Student: A loop phenylalanine stands out on this target, an ABM domain-containing protein from Methylobacteriaceae. How does the starting nanobody meet it?

Target: MKHLTVIECPIVFPGENEFGASSIDMLPRLGIAGGLESRHIRVLDERIIAVCIWRSSFCAKLFFDTAWHERAASLWGEAYQIRFEAIENASAA

Starting nanobody: QLQLVESGGGLVQAGGSMRLSCAASRNIEDFLVGWHRQAPGKQRELVAKILKSRTYYADSVKGRFTISRDNTKNTVYLQMNSLKVEDTAVYYCAAYDFEEDEEYWGQGTQVTVSS

In silico complex, binder last:
Amino acid sequence: MKHLTVIECPIVFPGENEFGASSIDMLPRLGIAGGLESRHIRVLDERIIAVCIWRSSFCAKLFFDTAWHERAASLWGEAYQIRFEAIENASAA
Amino acid sequence: QLQLVESGGGLVQAGGSMRLSCAASRNIEDFLVGWHRQAPGKQRELVAKILKSRTYYADSVKGRFTISRDNTKNTVYLQMNSLKVEDTAVYYCAAYDFEEDEEYWGQGTQVTVSS
Repeated sequence: MKHLTVIECPIVFPGENEFGASSIDMLPRLGIAGGLESRHIRVLDERIIAVCIWRSSFCAKLFFDTAWHERAASLWGEAYQIRFEAIENASAA
Repeated sequence: QLQLVESGGGLVQAGGSMRLSCAASRNIEDFLVGWHRQAPGKQRELVAKILKSRTYYADSVKGRFTISRDNTKNTVYLQMNSLKVEDTAVYYCAAYDFEEDEEYWGQGTQVTVSS
């Protein structure tokens, strides 16, 4: 059964003189996060919205474990949201 | 995938102005785009960056340089005013694609400021 996660988080740069985006390091990466099938990112002025499709809820929960949430709270405080949803499809029936 | 081509560099006298262009091969509206520079014998440093309407400048160029974008042309600009000899460097455009988690670099354009 495929699983959807929706992450909304602030944009955090590593430092004023550094190129890159520290917030992206928190997000699941294609080809690295186990069971991640696709990732779609919308960038707004203040926030990133990432929609991830997982092979299963197990894969998603394995990635967004307690340690992940502790790091997220350290980086973003309370200014992030993550939502988990099952995706209905033939394999999920 | 994404190609970045810098242009607009050359020789300019101190106190002068110059505009650099970074032309992208496709839409980069949602990308983080930055200008970097590397002077002879020095480490490459970030000069300015832009994401959506947000901009950032290194202290050494603040008030003199302006980064801007024209999304209809897939182009990011660096307007450089009140140029100093210490601004002499190769200037590189870089773009980061949040969705693909990919970083792209141009090949650079030389800026030489003579006294």

Tutor: It surrounds that residue, Phe19, with its own Leu32, His36, Leu46, Ala94, Tyr96 and Glu103. Numbering runs sequentially along each chain, without an antibody scheme. Every structure and outcome here is a model's prediction, not a laboratory measurement.

Student: My colleague thinks the first trial, Gly34Phe/Phe98Glu/Glu99Tyr/Asp101Tyr in the binder, weakens binding. Is that true?

Tutor: Yes, predicted binding is far weaker, so the start remains the parent sequence. Phe98 lies against target Ala21, Ile24 and Val43, and Asp101 pairs with target Arg29. Putting charge on that hydrophobic patch and removing the salt bridge may both hurt, but no reliable pose emerges.

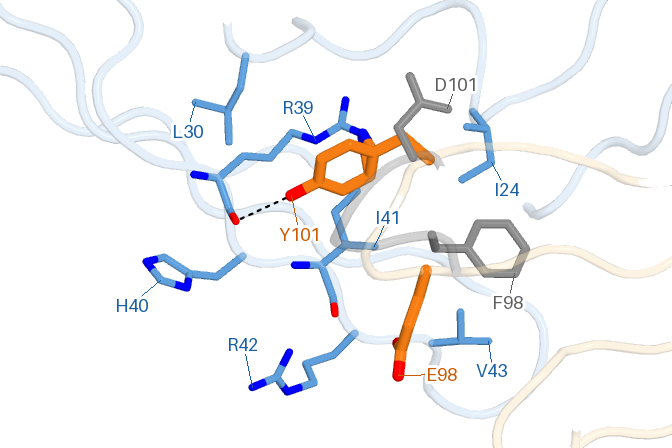
Phe98Glu and Asp101Tyr near target Ile24, Leu30 and Arg39, with old side chains gray, new ones orange and target residues blue. Each close-up shows one of several predicted models, with close polar atoms joined by dashes; only those that persist from model to model count as bonds in the text.

Student: How does binding shift, if at all, with Glu29Ser/Lys52Ala/Tyr96Ile/Glu103Arg?

Tutor: It shifts upward in the prediction, and this becomes the parent sequence. Ile96 keeps the contact with target Phe19, while Arg103 hydrogen-bonds to that residue's backbone. Ala52 gives up lysine's packing against target Val43 and Asp45, and position 29 has no lasting contact either way. Meanwhile, binder Asp30 gains target Arg42 and the Val43 backbone. The new polar contacts may help, though no single change can be credited.

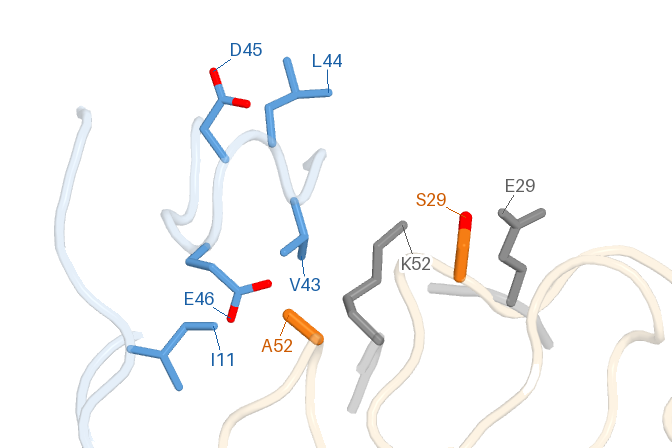
Lys52Ala and Glu29Ser, shown with target Ile11, Val43, Asp45 and Glu46.

Student: Any binding penalty from Asp30Thr/Ser53Arg/Ile96Phe/Glu99Gln?

Tutor: Yes, a predicted penalty. Thr30 loses aspartate's salt bridge to target Arg42 and its hydrogen bond to the Val43 backbone. Arg53 pairs with target Asp45, Gln99 finds the target backbone and Phe96 still meets target Phe19, but apparently these do not compensate.

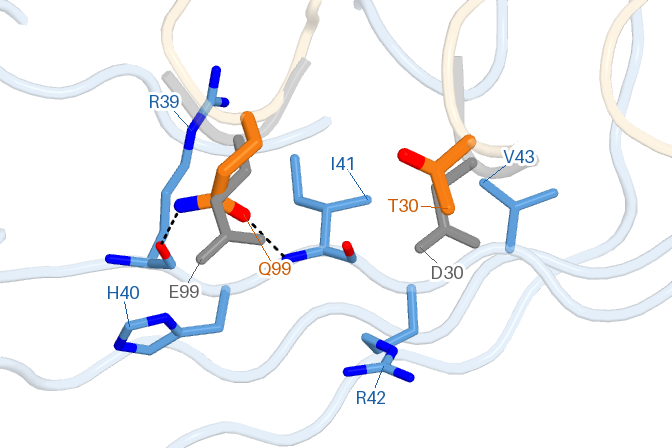
Glu99Gln and Asp30Thr beside the target strand from Arg39 to Val43.

Student: What happens when the binder carries Arg54Ile/Phe98Asp?

Tutor: Predicted binding deteriorates sharply, with no dependable pose. In the parent sequence, Arg54 rests on target Ile11 and Phe13, and Phe98 on target Ile24. A short, charged aspartate seems a poor partner for that isoleucine, although Ile54 may contribute too.

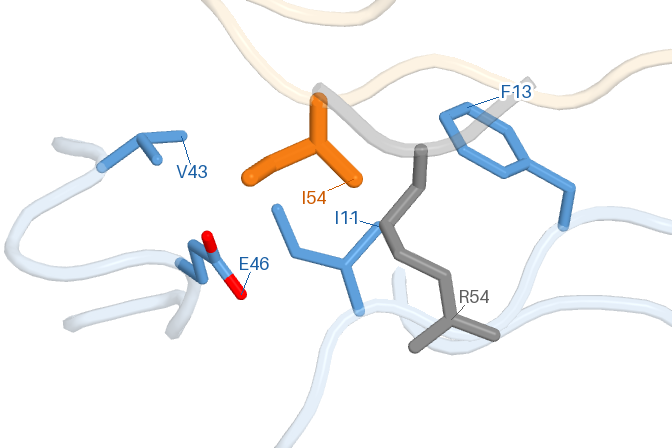
Arg54Ile near target Ile11 and Phe13.

Student: My colleague expects poorer binding from Arg54Val/Tyr56His. Do you agree?

Tutor: No, it is predicted to bind more strongly, and both changes carry forward. Val54 loses a hydrogen bond to the target backbone but still covers Ile11 and Phe13, where a compact hydrophobic group plausibly fits well. His56 keeps target Phe13 while shedding tyrosine's other loop contacts, and the backbone of binder Leu46 gains a hydrogen bond to target Asn17.

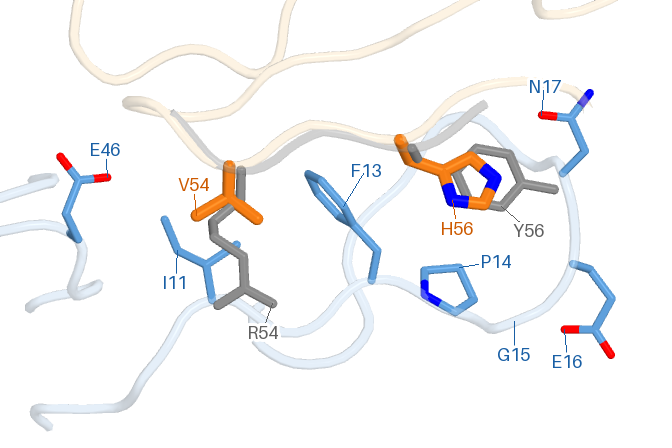
Tyr56His and Arg54Val with target Ile11, Phe13, Glu16 and Asn17.

Student: Which way does binding move with Asp30Val/Val54Arg/Ile96Leu/Glu102Gln?

Tutor: Far downward, as modelled. Val30 touches target Val43 but loses the hydrogen bond there and the Arg42 contact. Arg54 returns charge to a hydrophobic patch, and binder Asp59 sits near the like-charged target Glu16. Any of these could cost. Leu96 stays on target Phe19, and position 102 remains unengaged.

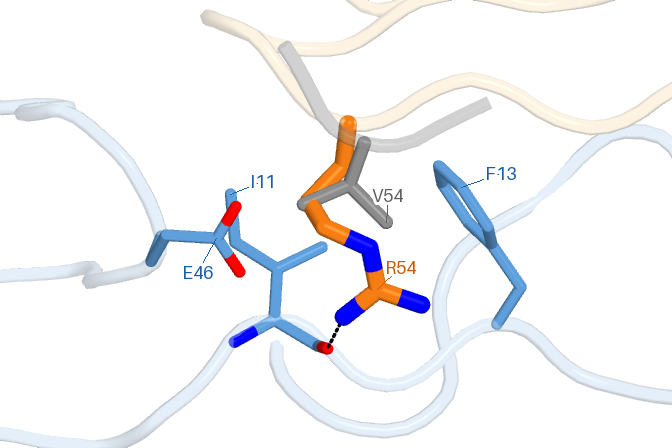
Val54Arg near target Ile11, Phe13 and Glu46.

Student: Is there a penalty for Ser53Thr/Ile96Arg/Phe98Trp?

Tutor: Yes, a large computed one. Thr53 loses serine's hydrogen bonds to target Glu46. Arg96 bonds to the backbone of target Phe19, but may pay for burying charge nearby. Trp98 keeps phenylalanine's contacts, so its role is unclear.

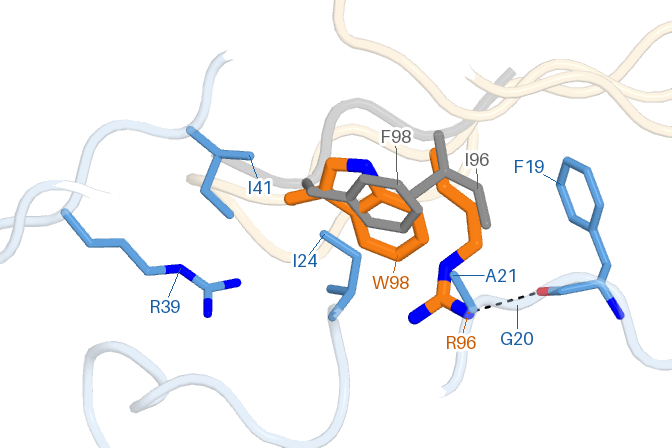
Phe98Trp and Ile96Arg with target Phe19, Ile24 and Arg39.

Student: What becomes of binding with Val33Ile/Glu99Gln?

Tutor: It is expected to stay level, and the parent sequence stands. Either residue at 33 only grazes target Phe19. Gln99 exchanges a salt bridge to target Arg42 and a hydrogen bond to His40 for bonds to the Arg39 and Ile41 backbone, apparently an even trade.

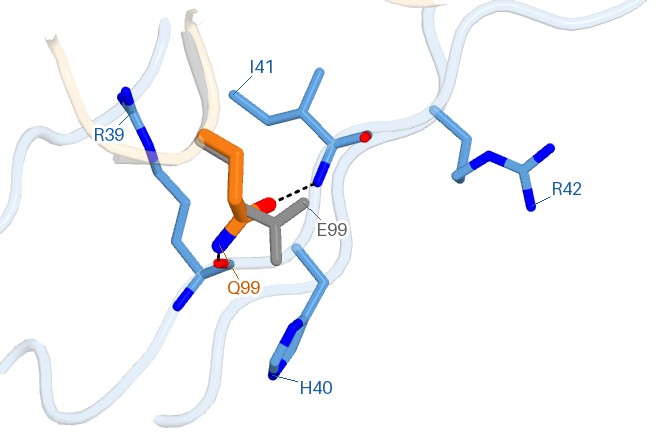
Glu99Gln beside target Arg39, His40, Ile41 and Arg42.

Student: Does Phe31Asp/Tyr57Phe/Glu99Gln bind more poorly, as my colleague suspects?

Tutor: No, modelled binding is stronger, and this becomes the parent sequence. Gln99 makes the same trade, and binder Arg103 regains its bond to the backbone of target Phe19. The previous trial suggests that Asp31 or Phe57 matters, yet neither position has much target contact before or after, so the contacts leave this gain largely unexplained.

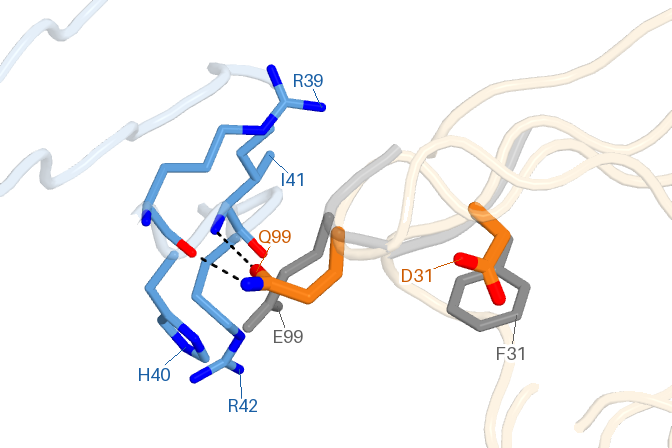
Glu99Gln and Phe31Asp, shown with target Arg39 through Arg42.

Student: Could you tell me how binding shifts with Leu32Ile/Gly34Asn/Val54Leu/Thr55Ser?

Tutor: Steeply downward, by prediction. Leu32 touches target Phe13, Phe19 and Gly20, whereas Ile32 keeps only Gly20. Leu54 also loses Phe13, and binder Leu46 leaves Phe19. Asn34 adds a bond to the backbone of target Glu18, and Ser55 stays peripheral. Poorer packing around both rings is a likely cause.

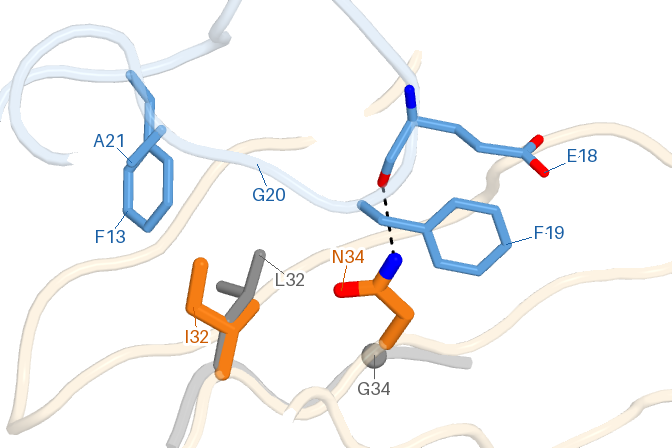
Leu32Ile and Gly34Asn near target Phe13, Glu18 and Phe19.

Student: Does Asp30Thr/Ile96Tyr carry a penalty?

Tutor: Yes, a heavy one is predicted. Thr30 again forfeits the bonds to target Arg42 and Val43. Tyr96 still meets target Phe19, but binder Leu46 loses both Phe19 and Asn17, perhaps because the larger ring displaces that loop.

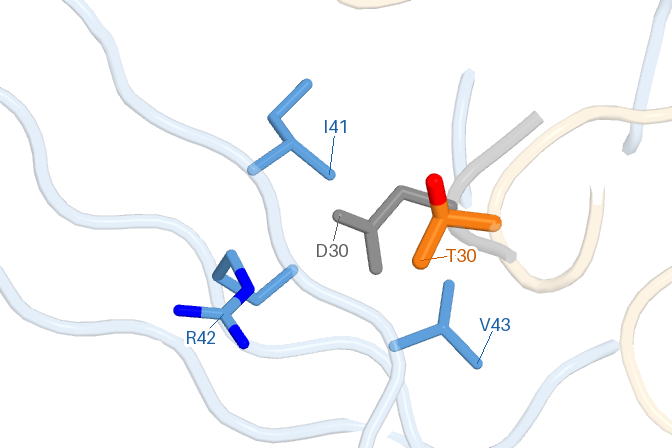
Asp30Thr beside target Ile41, Arg42 and Val43.

Student: What happens to binding with Ser53Asn/Gln99Trp?

Tutor: It deteriorates greatly in the model. Trp99 stays against target His40 but lacks the amide that bonds to the Arg39 and Ile41 backbone. Asn53 keeps a side-chain bond to target Glu46 while losing the one from its own backbone. Added packing seems unable to replace these bonds.

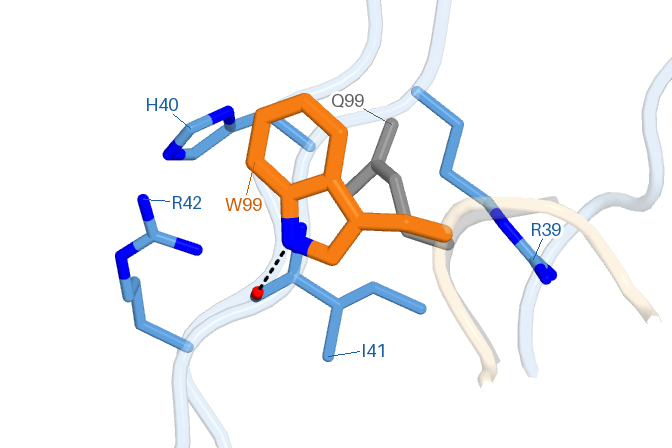
Gln99Trp beside target Arg39, His40 and Ile41.

Student: My colleague thinks Asp30Asn/Leu51Asn/Val54Gln binds less well. Your opinion?

Tutor: The prediction agrees: much less well, with no trustworthy pose. Leu51 and Val54 cover target Ile11 and Phe13, a greasy surface that probably offers amides little in return for shedding water. Neutral Asn30 also cannot form the salt bridge with target Arg42.

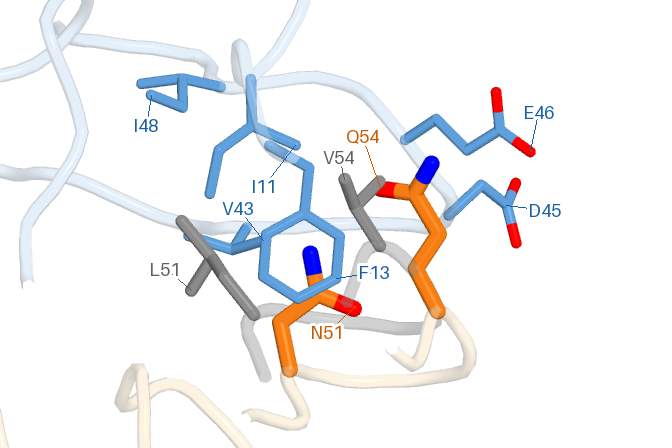
Val54Gln and Leu51Asn near target Ile11, Phe13 and Val43.

Student: How does Asp30Val/His56Tyr/Phe57Tyr/Asp101Gln shift binding?

Tutor: Computed binding falls a long way. The salt bridges to target Arg42 and Arg29 both vanish, plausibly the main cost, although Val30 and Gln101 still touch the target. Tyr56 keeps target Phe13 without histidine's bond to Asn17, and position 57 goes from marginal contact to nothing steady.

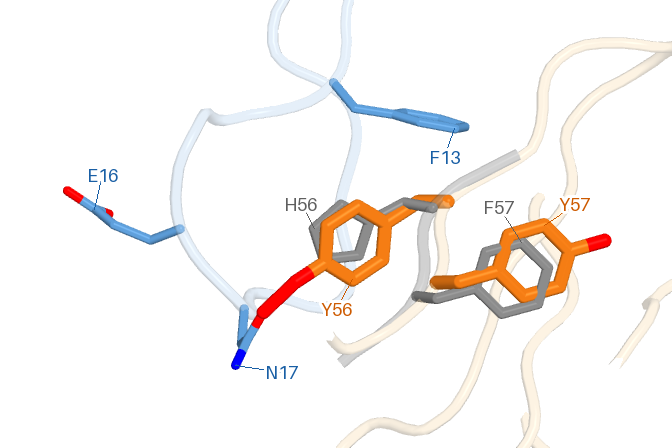
His56Tyr and Phe57Tyr with target Phe13, Glu16 and Asn17.

Student: Any penalty from Gly34Tyr/Leu51His/Phe57Ile/Gln99Val?

Tutor: Yes, a severe predicted penalty, and the binder docks differently. Gly34 sits at the edge of target Phe19, whereas Tyr34 meets Phe13 and Pro14, suggesting that its ring has no room in the original pose. His51 leaves target Ile11 and Phe13 for Val43, Val99 lacks glutamine's side-chain bonds, and Ile57 makes no lasting contact.

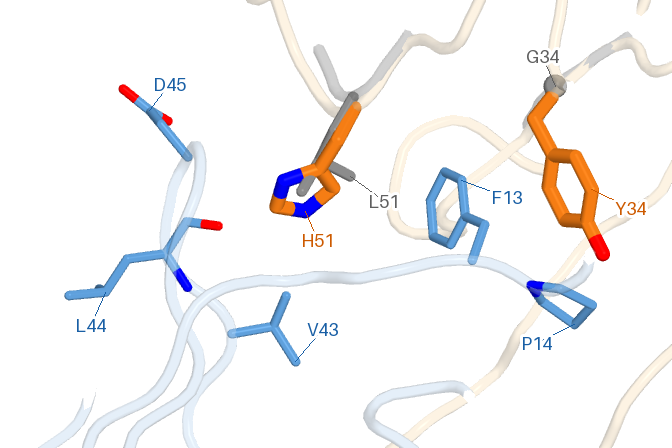
Leu51His and Gly34Tyr near target Phe13, Pro14 and Val43, with the old binder laid onto the new pose.

Student: What happens if the binder carries Gln99Arg/Asp101Leu?

Tutor: Binding is expected to deteriorate badly. Arg99 loses the bonds to the backbone of target Arg39 and Ile41, and Leu101 touches target Arg29 without pairing with its charge. Making this loop more positive probably suits the target's arginines poorly.

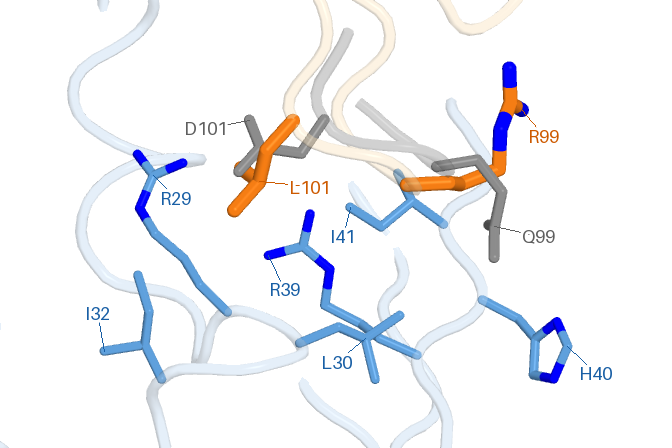
Gln99Arg and Asp101Leu near target Arg29, Arg39 and Ile41.

Student: Is Lys49Phe/Phe98Gln weaker, as my colleague believes?

Tutor: Yes, far weaker in the prediction, which settles on no clear pose. Lys49 lies against target Phe13 and Phe19 while bonding to the Glu18 and Gly20 backbone, bonds that a phenyl ring cannot supply. Gln98 removes the ring that covers target Ile24 and Ile41. Either loss could be responsible.

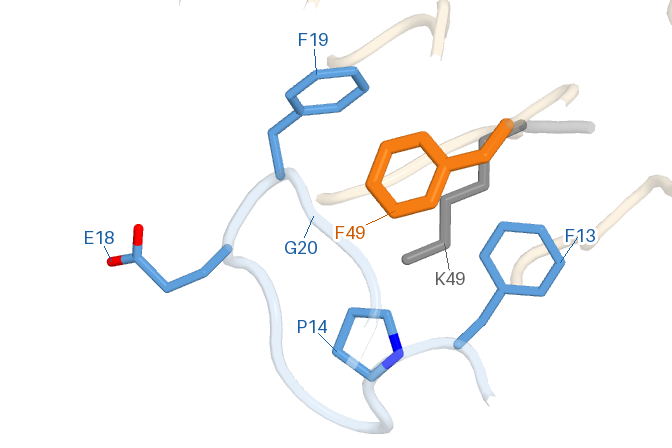
Lys49Phe among target Phe13, Glu18, Phe19 and Gly20.

Student: Which design comes out best overall?

Tutor: The one carrying Glu29Ser/Phe31Asp/Lys52Ala/Arg54Val/Tyr56His/Tyr57Phe/Tyr96Ile/Glu99Gln/Glu103Arg. It is predicted to bind far better than the start, with a confidently modelled interface.

Final nanobody: QLQLVESGGGLVQAGGSMRLSCAASRNISDDLVGWHRQAPGKQRELVAKILASVTHFADSVKGRFTISRDNTKNTVYLQMNSLKVEDTAVYYCAAIDFQEDERYWGQGTQVTVSS

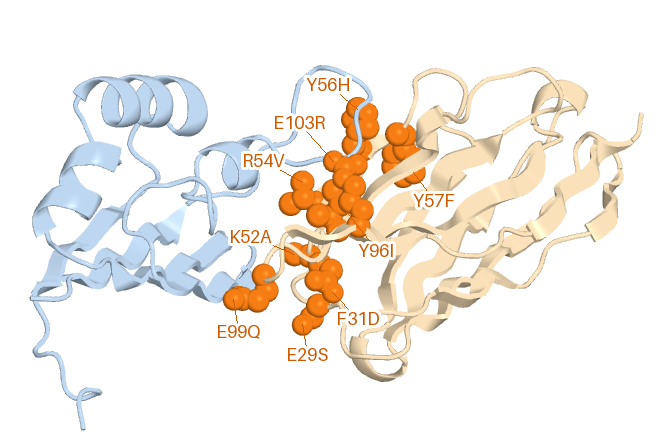
The final complex, with the target pale blue, the binder pale orange and side chains that differ from the start as orange spheres.

Student: So what does this target want from a binder?

Tutor: Every trial combines changes, so individual preferences are inferences. The predictions favor close packing around target Phe19 from binder Leu32, His36, Leu46, Ala94 and Ile96, with Lys49 and Arg103 bonding to that loop's backbone. They favor aliphatic Leu51 and Val54 over target Ile11 and Phe13, His56 alongside, and the Phe98 ring against target Ile24 and Ile41.

Around that core, they favor matched polar groups: binder Asp30 for target Arg42, Asp101 for target Arg29, Ser53 for target Glu46, and glutamine or glutamate at 99 for the strand around target His40. Designs fare poorly in the predictions when they remove either aspartate, enlarge Gly34, put polar side chains at 51 or 98, or give up the side-chain hydrogen bonds at 49 or 99.